# Side chains at an antibody interface with a Bacteroidota ATPase

The target is an ATPase from Bacteroidota, and the sequence used here may be just one domain of it.

Target: MKFNFKKVTTLAIALFAISSIKAQSAEITDSVLVNGNCGMCKSAIEKSAKEAGASYASWDKKTKVLNLKFDPATTSQEQIEKKVAARGYDTQNFKATDEAYEKLSACCHYDRKSTIFEKQ

The binder is an antibody Fv, with residues numbered sequentially along each chain rather than by an antibody convention.

Starting design: VH: QVQLVQSGAEVKKPGASVKVSCKASGYTFTDYVIHWVRQAPGQRLEWMGDISPDTGGTGYNQKFKGRVTITRDTSASTAYMELSSLRSEDTAVYYCARWDDTYIDSWGQGTLVTVSS VL: DIVMTQSPLSLPVTPGEPASISCRSRQSLLVSDGDSLLAWYLQKPGQSPQLLIYKASNRFSGVPDRFSGSGSGTDFTLKISRVEAEDVGVYYCFQSYDPPPTFGGGTKLEIK

In silico complex, binder last:
């Protein structure tokens, strides 16, 4: 008497579906200060954040706030900030290298001695 | 009225340098980034670099690998672009241009630089 | 560098007829506020470039309303509703989304 192999396969598929649902619910909203000046800084900062895994990135040139959404299972605020800083933009927790900063176009040469990162 | 007036045409030999001036008037010179763009005969426009006249900070297209130097004199409301180690393929019209946040809104008249032996 | 591709390369037009010029970016030019960082320039024969359209669809001051821009992200179009003799020249699209800023290869508009 031979048993049907399909029952074992069905159980494995159900476990896969549960894992997928849990991963989708994990996105978080976050913000971090990022220095910059102009509309070309805005697009470069947002592009870098998305390359680092942000599903949403919006930088405001007046407030210097980068608003983020991301799945913490795939990336983090730290990984996003490091990517932005590698592009030449100082962030709240990570400074760009002098080399990366100097490669920016002139409109993106923000004041690196600014105190925008001081909190109240 | 915004004006960007460039220095006159130049003829140079390979290996020489050229320095093009761009005098701004009709606005506050230190408020706007100046871009330098060139156009070889029959070719597209090519960005060379820029300068913030307020800070003197510059950005360069890596294609030129240290051959281009952009400076300014704020008291004269004038920007300068110097291109060194000239080659025949540097024959082009060189433009200065005023930058407004995300676009160029005003151009100089252009300076023809001819490099020939 | 962001590659900008224009078509057609040459565009002969009868005066009074419409013209349409395409520009494609290899990467999206869209920022979070809904703007696309794409401009259109006209270089008339023997002249410096002049700005026509910024942020894909905004006519610059003094530009006739027969010029219009459309598109978002990667695909952009410049339209001239009725071509006039003074519209002859080379049209360039331009991105300022990611440095270095880059121009398209140009579209030469001619009267036939």
């Amino acid at each position: 008497m031979k048993f049907n192999f399909k029952k074992v396969t069905t159980l494995a598929i159900a476990l896969f579906a549960i894992s997928s649902i849990k991963a989708q619910s994990a996105e978080i909203t976050d913000s971090v200060l990022v220095n910059g000046n102009c509309g070309m800084c805005k697009s470069a900062i947002e592009k870098s954040a998305k390359e680092a895994g942000a599903s949403y990135a919006s930088w405001d040139k007046k407030t210097k706030v980068l608003n983020l959404k991301f799945d913490p299972a795939t990336t983090s605020q730290e990984q996003i900030e490091k990517k932005v800083a590698a592009r030449g933009y100082d962030t709240q927790n990570f400074k760009a290298t002098d080399e990366a900063y100097e490669k920016l176009s002139a409109c993106c040469h923000y004041d690196r001695k600014s105190t925008i990162f001081e909190k109240q | 009225q915004v004006q960007l007036v460039q220095s006159g045409a130049e003829v140079k030999k390979p290996g020489a340098s050229v320095k093009v001036s761009c005098k701004a008037s009709g606005y506050t010179f230190t408020d706007y980034v100046i871009h330098w763009v060139r156009q070889a005969p029959g070719q597209r426009l090519e960005w060379m670099g820029d300068i913030s006249p307020d800070t003197g900070g510059t950005g360069y297209n890596q294609k030129f690998k240290g051959r281009v130097t952009i400076t300014r004199d704020t008291s004269a409301s004038t920007a300068y672009m110097e291109l060194s180690s000239l080659r025949s393929e540097d024959t082009a019209v060189y433009y200065c241009a005023r930058w407004d946040d995300t676009y160029i809104d005003s151009w100089g008249q252009g300076t023809l630089v001819t490099v020939s032996s | 560098d962001i590659v900008m591709t224009q078509s057609p390369l040459s565009l002969p037009v009868t005066p009074g007829e419409p013209a349409s010029i395409s520009c494609r970016s290899r990467q999206s030019l869209l920022v979070s506020d809904g703007d696309s960082l794409l401009a259109w320039y006209l270089q008339k024969p023997g002249q410096s470039p002049q700005l026509l359209i910024y942020k894909a669809s905004n006519r610059f001051s003094g530009v006739p309303d027969r010029f219009s821009g459309s598109g978002s992200g990667t695909d952009f179009t410049l339209k001239i509703s009725r071509v006039e003799a003074e519209d002859v020249g080379v049209y360039y699209c331009f991105q300022s989304y990611d440095p270095p800023p880059t121009f398209g290869g140009g579209t030469k508009l001619e009267i036939k």

The site on the target includes a helical stretch bearing Gly39, Met40, Lys42, Ser43, Glu46 and Lys47, a strand around Ser58, the loop residue Lys61, and a patch running from Ser105 to His109. All structures and binding outcomes here are computed predictions, and none comes from an experiment. Each mutant is compared with the parent, meaning the best design up to that point.

## 1. Light-chain Ser96Ala and Pro99Glu

For the mutant with light-chain Ser96Ala and Pro99Glu, binding to the target probably deteriorates. Both positions lie in CDR-L3. Ala96, like the serine, only grazes the target's Met40 and Ser43. Glu99 keeps the proline's packing against Met40, adds packing against Leu104 and Ser105, and hydrogen-bonds to Ser105.

These extra contacts do not explain the decline. Partly burying a charge, or losing proline's rigidity, may cost more than they return. The starting design remains the parent.

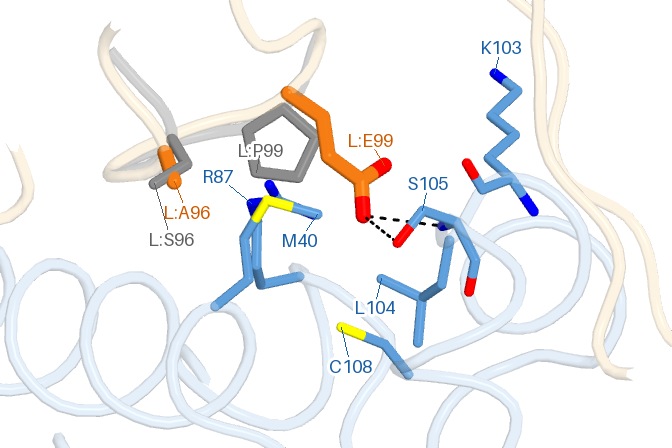
Light-chain Ser96Ala and Pro99Glu near the target's Met40, Leu104 and Ser105, with old side chains gray, new ones orange and target residues blue. The close-ups each come from a single predicted structure, whose polar contacts are dashed; some don't hold up in repeat predictions, and the text doesn't count them.

## 2. Heavy-chain Asp50Asn and light-chain Asp33Ser

When heavy-chain Asp50Asn and light-chain Asp33Ser are modeled, the complex is greatly destabilized, and no reliable binding arrangement emerges. In the parent, heavy-chain Asp50 of CDR-H2 rests against the target's Ser105 and Ala106 and hydrogen-bonds to the Ala106 backbone. Light-chain Asp33 of CDR-L1 lies against the target's Lys42.

Each substitution removes a negative charge facing a lysine-rich target. Asparagine nearly matches aspartate in shape but is generally a weaker hydrogen-bond acceptor. Either loss could matter, and neither substitution is kept.

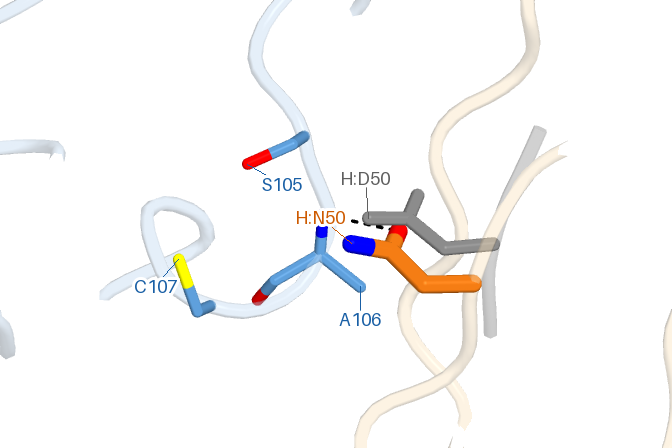
Heavy-chain Asp50Asn beside the target's Ser105, Ala106 and Cys107.

## 3. Light-chain Ser96His and Asp98Gln

Carrying light-chain Ser96His and Asp98Gln, the binder is expected to attach far less firmly. The parent's Asp98 forms salt bridges with the target's Lys47 and Arg87, which a neutral glutamine cannot reproduce. Histidine, meanwhile, brings a ring to where a small serine skims the target's Met40 and Ser43.

The mutant cannot be placed with confidence, so lost charge pairing and crowding are only inferences. The parent stands.

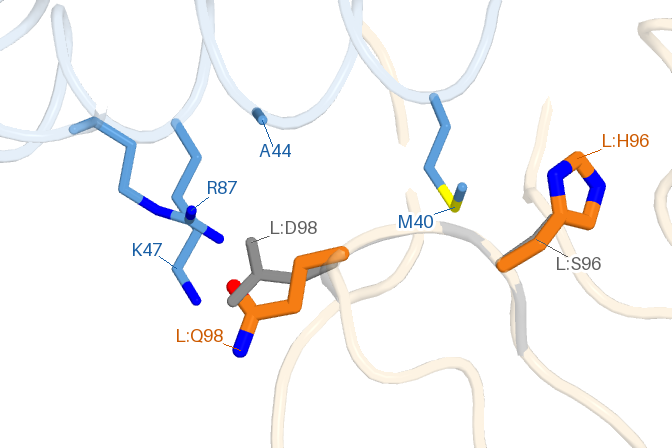
Light-chain Ser96His and Asp98Gln, laid onto the parent's pose, with the target's Met40, Lys47 and Arg87.

## 4. Heavy-chain Gly57Asp and Asp101Ser

Judged against the parent, the mutant with heavy-chain Gly57Asp and Asp101Ser has a much looser predicted hold, with no dependable pose. The parent's Asp101, in CDR-H3, both hydrogen-bonds to the backbone of the target's Gly39 and forms a salt bridge with Lys61. Serine is shorter and uncharged, so it is unlikely to do both jobs.

Gly57, in CDR-H2, makes only marginal contact with the target's Ala106 and His109, and a charge there may be a further burden. Both substitutions are dropped.

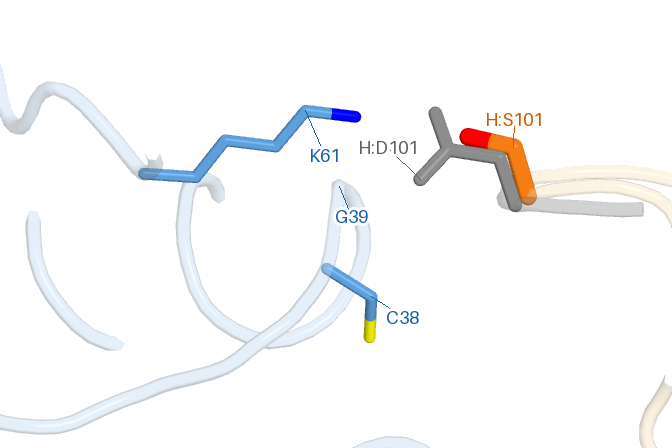
Heavy-chain Asp101Ser near the target's Cys38, Gly39 and Lys61.

## 5. Heavy-chain Asp101Met and light-chain Val31Ser

With heavy-chain Asp101Met and light-chain Val31Ser, computed binding is far weaker than the parent's. Again the model settles on no convincing complex. Methionine offers length but no carboxylate for the target's Gly39 and Lys61. In CDR-L1, serine gives up the branched, nonpolar surface that Val31 presses against the target's Lys42 and Ser43.

Two unlike replacements of heavy-chain Asp101 now accompany large losses. This suggests that the acid matters, although neither is tested alone. The parent is unchanged.

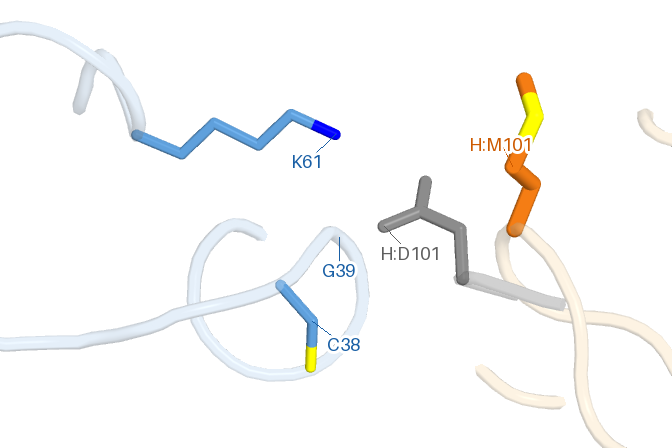
Heavy-chain Asp101Met, laid onto the parent's pose, with the target's Cys38, Gly39 and Lys61.

## 6. Light-chain Tyr97Phe and Pro99Trp

The mutant with light-chain Tyr97Phe and Pro99Trp is predicted to bind more strongly than the parent. Phe97 preserves the tyrosine's packing against the target's Ser43 and Lys47, along with its backbone hydrogen bond to Ser43. The hydroxyl therefore seems dispensable. Trp99 packs against the target's Ser105, whereas proline lay against Met40.

Glutamate at this position also reaches Ser105, so reaching it is not enough in itself. A broad, uncharged ring may suit the spot better, though the gain belongs to the pair. This mutant becomes the parent.

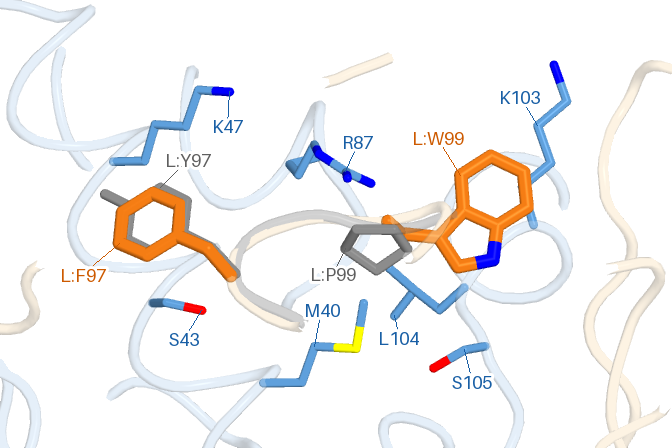
Light-chain Tyr97Phe and Pro99Trp among the target's Met40, Ser43, Lys47 and Ser105.

## 7. Heavy-chain Ile51Val and light-chain Ser32Val

With heavy-chain Ile51Val and light-chain Ser32Val, binding probably deteriorates sharply. Heavy-chain position 51, in CDR-H2, just brushes the target's Ala106 with either residue. The visible change is in CDR-L1, where Ser32 hydrogen-bonds to the target's Lys42, Glu46 and Ser58, and also bonds to Glu46 through the backbone.

Val32 loses all these bonds and merely packs against the target's Tyr56 and Ser58. Neighboring light-chain Asp33 also loses contact with Lys42. Nonpolar packing appears a poor exchange for this polar network, and the parent is retained.

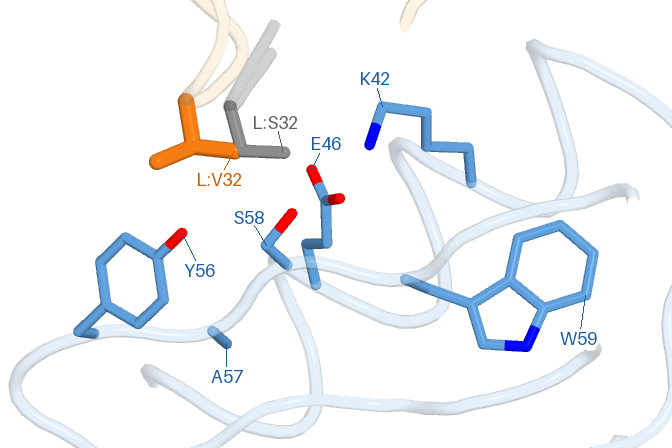
Light-chain Ser32Val with the target's Lys42, Glu46, Tyr56 and Ser58.

## 8. Heavy-chain Asp50Lys and light-chain Leu37Arg

Modeling heavy-chain Asp50Lys with light-chain Leu37Arg severely destabilizes the complex, leaving its geometry uncertain. Lysine reverses the charge at heavy-chain position 50, and its side chain cannot accept a hydrogen bond from the target's Ala106 backbone. Arginine puts a long, positive side chain in CDR-L1, where leucine lightly touches the target's Gly39 and Ser43.

Both plausibly suit this basic surface poorly, through repulsion or crowding. Neither is carried forward.

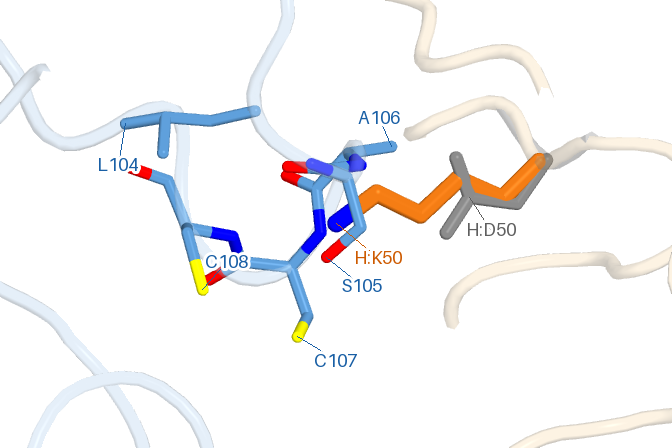
Heavy-chain Asp50Lys, laid onto the parent's pose, with the target's Ser105, Ala106 and Cys107.

## 9. Light-chain Val31Tyr and Phe97His

Carrying light-chain Val31Tyr and Phe97His, the binder is predicted to attach much less firmly. In the parent, both residues lean on the target's Ser43, and Phe97 also covers Lys47. Tyrosine may be too large for the space valine fills against the helix, while histidine offers a smaller, more polar ring than phenylalanine.

No trustworthy pose is available to check either idea. The parent stays as it is.

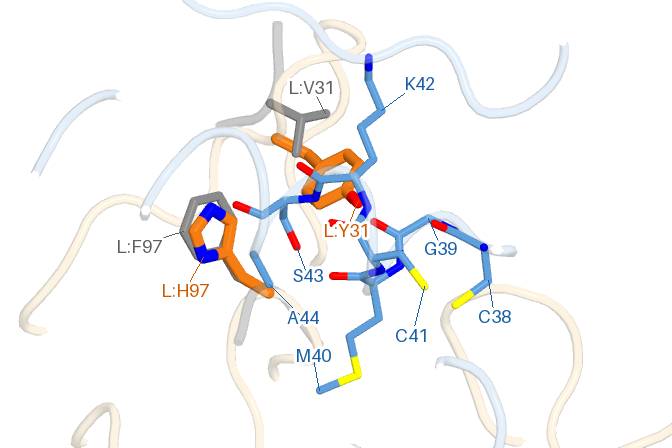
Light-chain Val31Tyr and Phe97His, laid onto the parent's pose, near the target's Gly39, Lys42 and Ser43.

## 10. Light-chain Gln27Arg and Ser32Lys

Against the parent, the computed hold of the mutant with light-chain Gln27Arg and Ser32Lys is far looser, and its position on the target is unresolved. Gln27, in CDR-L1, hydrogen-bonds to the target's Lys47, so arginine would set one positive charge against another.

Lys32 might in principle pair with the target's Glu46. However, it would also approach Lys42, and it lacks the compact hydroxyl that links those residues with Ser58. Both substitutions are set aside.

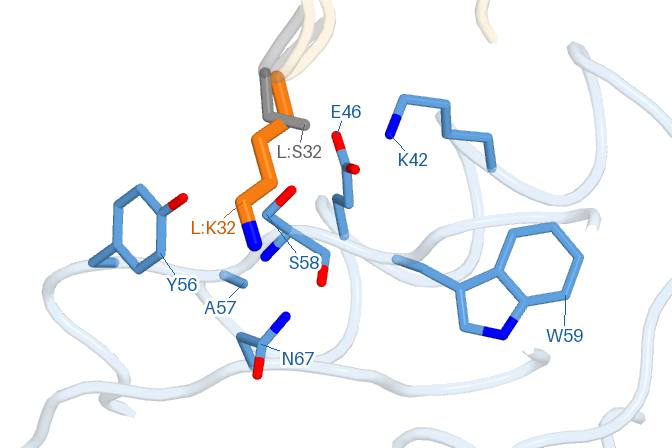
Light-chain Ser32Lys, laid onto the parent's pose, with the target's Lys42, Glu46 and Ser58.

## 11. Heavy-chain Gly57Phe and light-chain Ser96Gly

With heavy-chain Gly57Phe and light-chain Ser96Gly, predicted binding is stronger than the parent's. Where glycine hardly meets the target, heavy-chain Phe57 packs against its His109 and Tyr110. Light-chain Gly96 keeps the serine's faint contact with Met40 and Ser43, while heavy-chain Val33, in CDR-H1, loses its packing against Ala106.

The new aromatic contact is the most visible explanation, but glycine could also help by letting CDR-L3 relax. Both substitutions pass into the new parent.

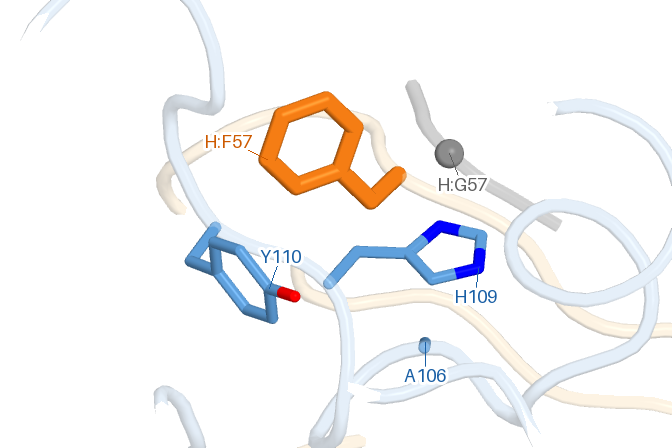
Heavy-chain Gly57Phe near the target's Ala106, His109 and Tyr110.

## 12. Heavy-chain Ser52Trp and light-chain Ser32Ala

The mutant with heavy-chain Ser52Trp and light-chain Ser32Ala is expected to bind more weakly than the parent. In CDR-H2, Trp52 trades the serine's hydrogen bond to the target's Ala106 backbone for packing against Ala106 and Cys107. Light-chain Ala32 keeps the backbone bond to Glu46 and the packing against Ser58, but loses the hydroxyl's bonds to Lys42, Glu46 and Ser58.

Light-chain Val31 gains contact with the target's Lys42, yet the added packing apparently fails to repay the lost hydrogen bonds. The parent is kept.

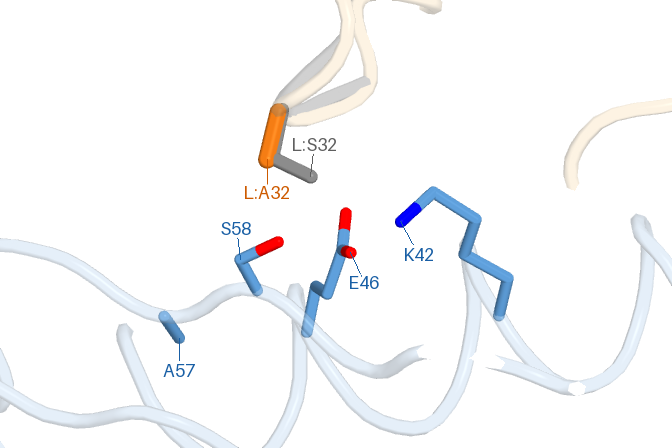
Light-chain Ser32Ala with the target's Lys42, Glu46 and Ser58.

## 13. Heavy-chain Asp50Glu and light-chain Asp98Glu

For heavy-chain Asp50Glu with light-chain Asp98Glu, binding probably improves. Each acid keeps its charge and grows by one methylene. Heavy-chain Glu50 retains the hydrogen bond and packing with the target's Ala106, but no longer packs against Ser105. Light-chain Glu98 keeps the salt bridge with Lys47 and gives up the one with Arg87.

Elsewhere, heavy-chain Val33 regains the target's Ala106, and light-chain Val31 packs against Lys42. Light-chain Phe97 loses its packing against Lys47, and light-chain Trp99 loses a backbone hydrogen bond to Arg87. This mixed exchange does not clearly explain the gain, though longer acids may let the binder sit more comfortably. The mutant becomes the parent.

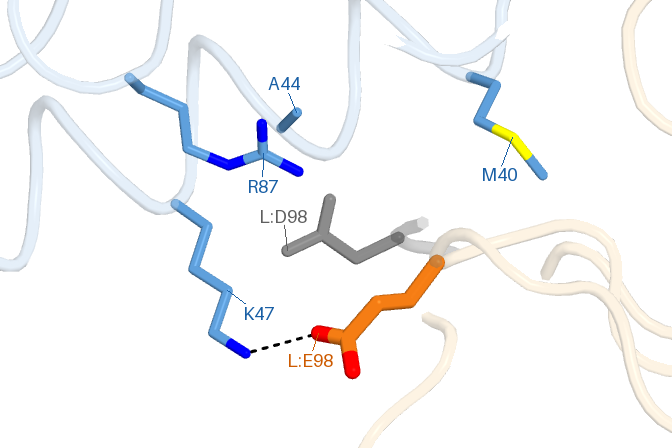
Light-chain Asp98Glu near the target's Lys47 and Arg87.

## 14. Heavy-chain Glu50Asp and light-chain Val31Thr

When heavy-chain Glu50Asp and light-chain Val31Thr are modeled, the complex is destabilized. The restored Asp50 makes the same contacts with the target's Ala106 as glutamate, although heavy-chain Val33 slips off that residue. Light-chain Thr31 only skims Lys42, Ser43 and Glu46, whereas valine packs against the first two.

New polar contacts do appear: heavy-chain Ser52 bonds to the target's Ala106 backbone, the heavy-chain Thr58 backbone bonds to His109, and light-chain Asp33 forms a salt bridge with Lys42. The lost nonpolar packing may outweigh them. The parent remains in place.

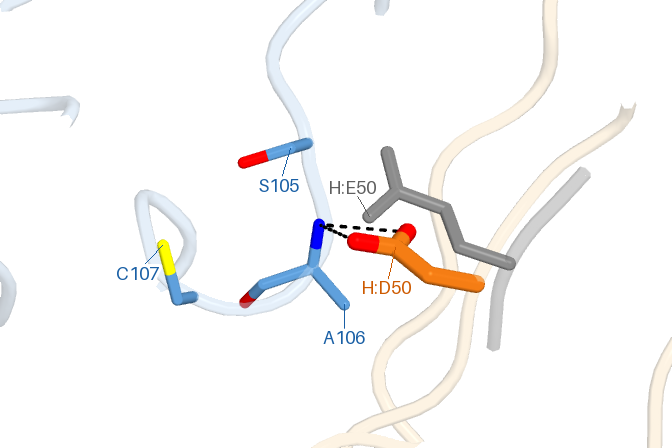
Heavy-chain Glu50Asp beside the target's Ser105, Ala106 and Cys107.

## 15. Light-chain Leu37Gln and Gly96Leu

Carrying light-chain Leu37Gln and Gly96Leu, the binder is predicted to attach far less firmly. Both positions go from slight contact to definite interaction: Gln37 hydrogen-bonds to the backbone of the target's Gly39, and Leu96 packs against Met40.

The contacts alone do not account for the loss. Leucine at 96 may strain the loop, or glutamine may disturb the packing that Leu37 provides within the antibody. Neither substitution is adopted.

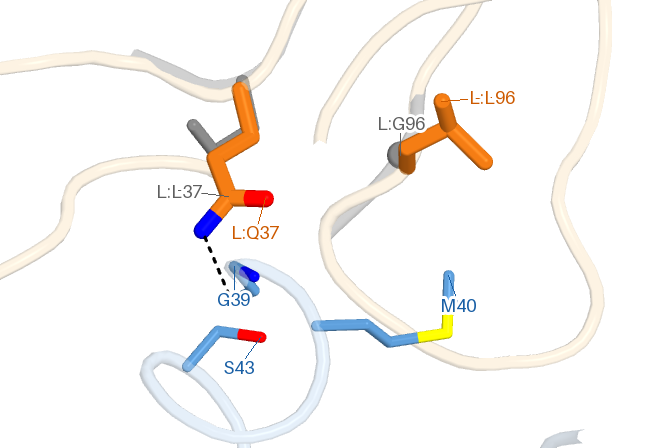
Light-chain Leu37Gln and Gly96Leu with the target's Gly39, Met40 and Ser43.

## What this target wants from a binder

The best design overall is mutant 13. It differs from the start by heavy-chain Asp50Glu and Gly57Phe and by light-chain Ser96Gly, Tyr97Phe, Asp98Glu and Pro99Trp. Its interface is modeled with confidence, and its predicted binding is far better than the starting design's.

Final design: VH: QVQLVQSGAEVKKPGASVKVSCKASGYTFTDYVIHWVRQAPGQRLEWMGEISPDTGFTGYNQKFKGRVTITRDTSASTAYMELSSLRSEDTAVYYCARWDDTYIDSWGQGTLVTVSS VL: DIVMTQSPLSLPVTPGEPASISCRSRQSLLVSDGDSLLAWYLQKPGQSPQLLIYKASNRFSGVPDRFSGSGSGTDFTLKISRVEAEDVGVYYCFQGFEWPPTFGGGTKLEIK

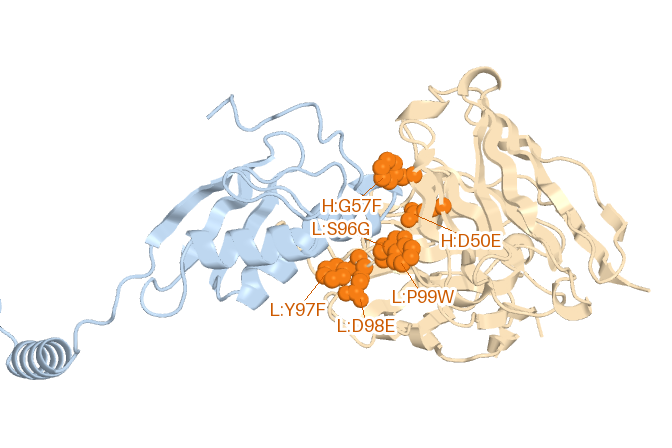
The whole final complex, with the target pale blue, the binder pale orange and the side chains that differ from the start as orange spheres.

Because every substitution comes paired with another, preferences at single positions are inferences. The predictions favor acids at three places: heavy-chain Glu50 at the target's Ala106 backbone, heavy-chain Asp101 between Gly39 and Lys61, and light-chain Glu98 opposite Lys47. They also favor a small hydroxyl at light-chain position 32, linking the target's Lys42, Glu46 and Ser58. Light-chain Gln27 adds a neutral partner for Lys47.

Around these polar anchors, the predictions favor well-fitted packing. Heavy-chain Phe57 meets the target's His109, light-chain Phe97 meets Ser43, light-chain Trp99 meets Ser105, and the compact light-chain Val31 rests on Lys42 and Ser43. Heavy-chain Val33, Trp99 and Thr102 complete the interface at the target's Ala106 and Cys107, Met40 and Gly39, respectively, but are never varied.

The predictions weigh against neutralizing the anchoring acids, adding positive charge, replacing light-chain Ser32 or Val31, and putting bulk at light-chain position 96. Several mutants gain contacts yet lose predicted affinity, so a new contact has to be judged against what it displaces.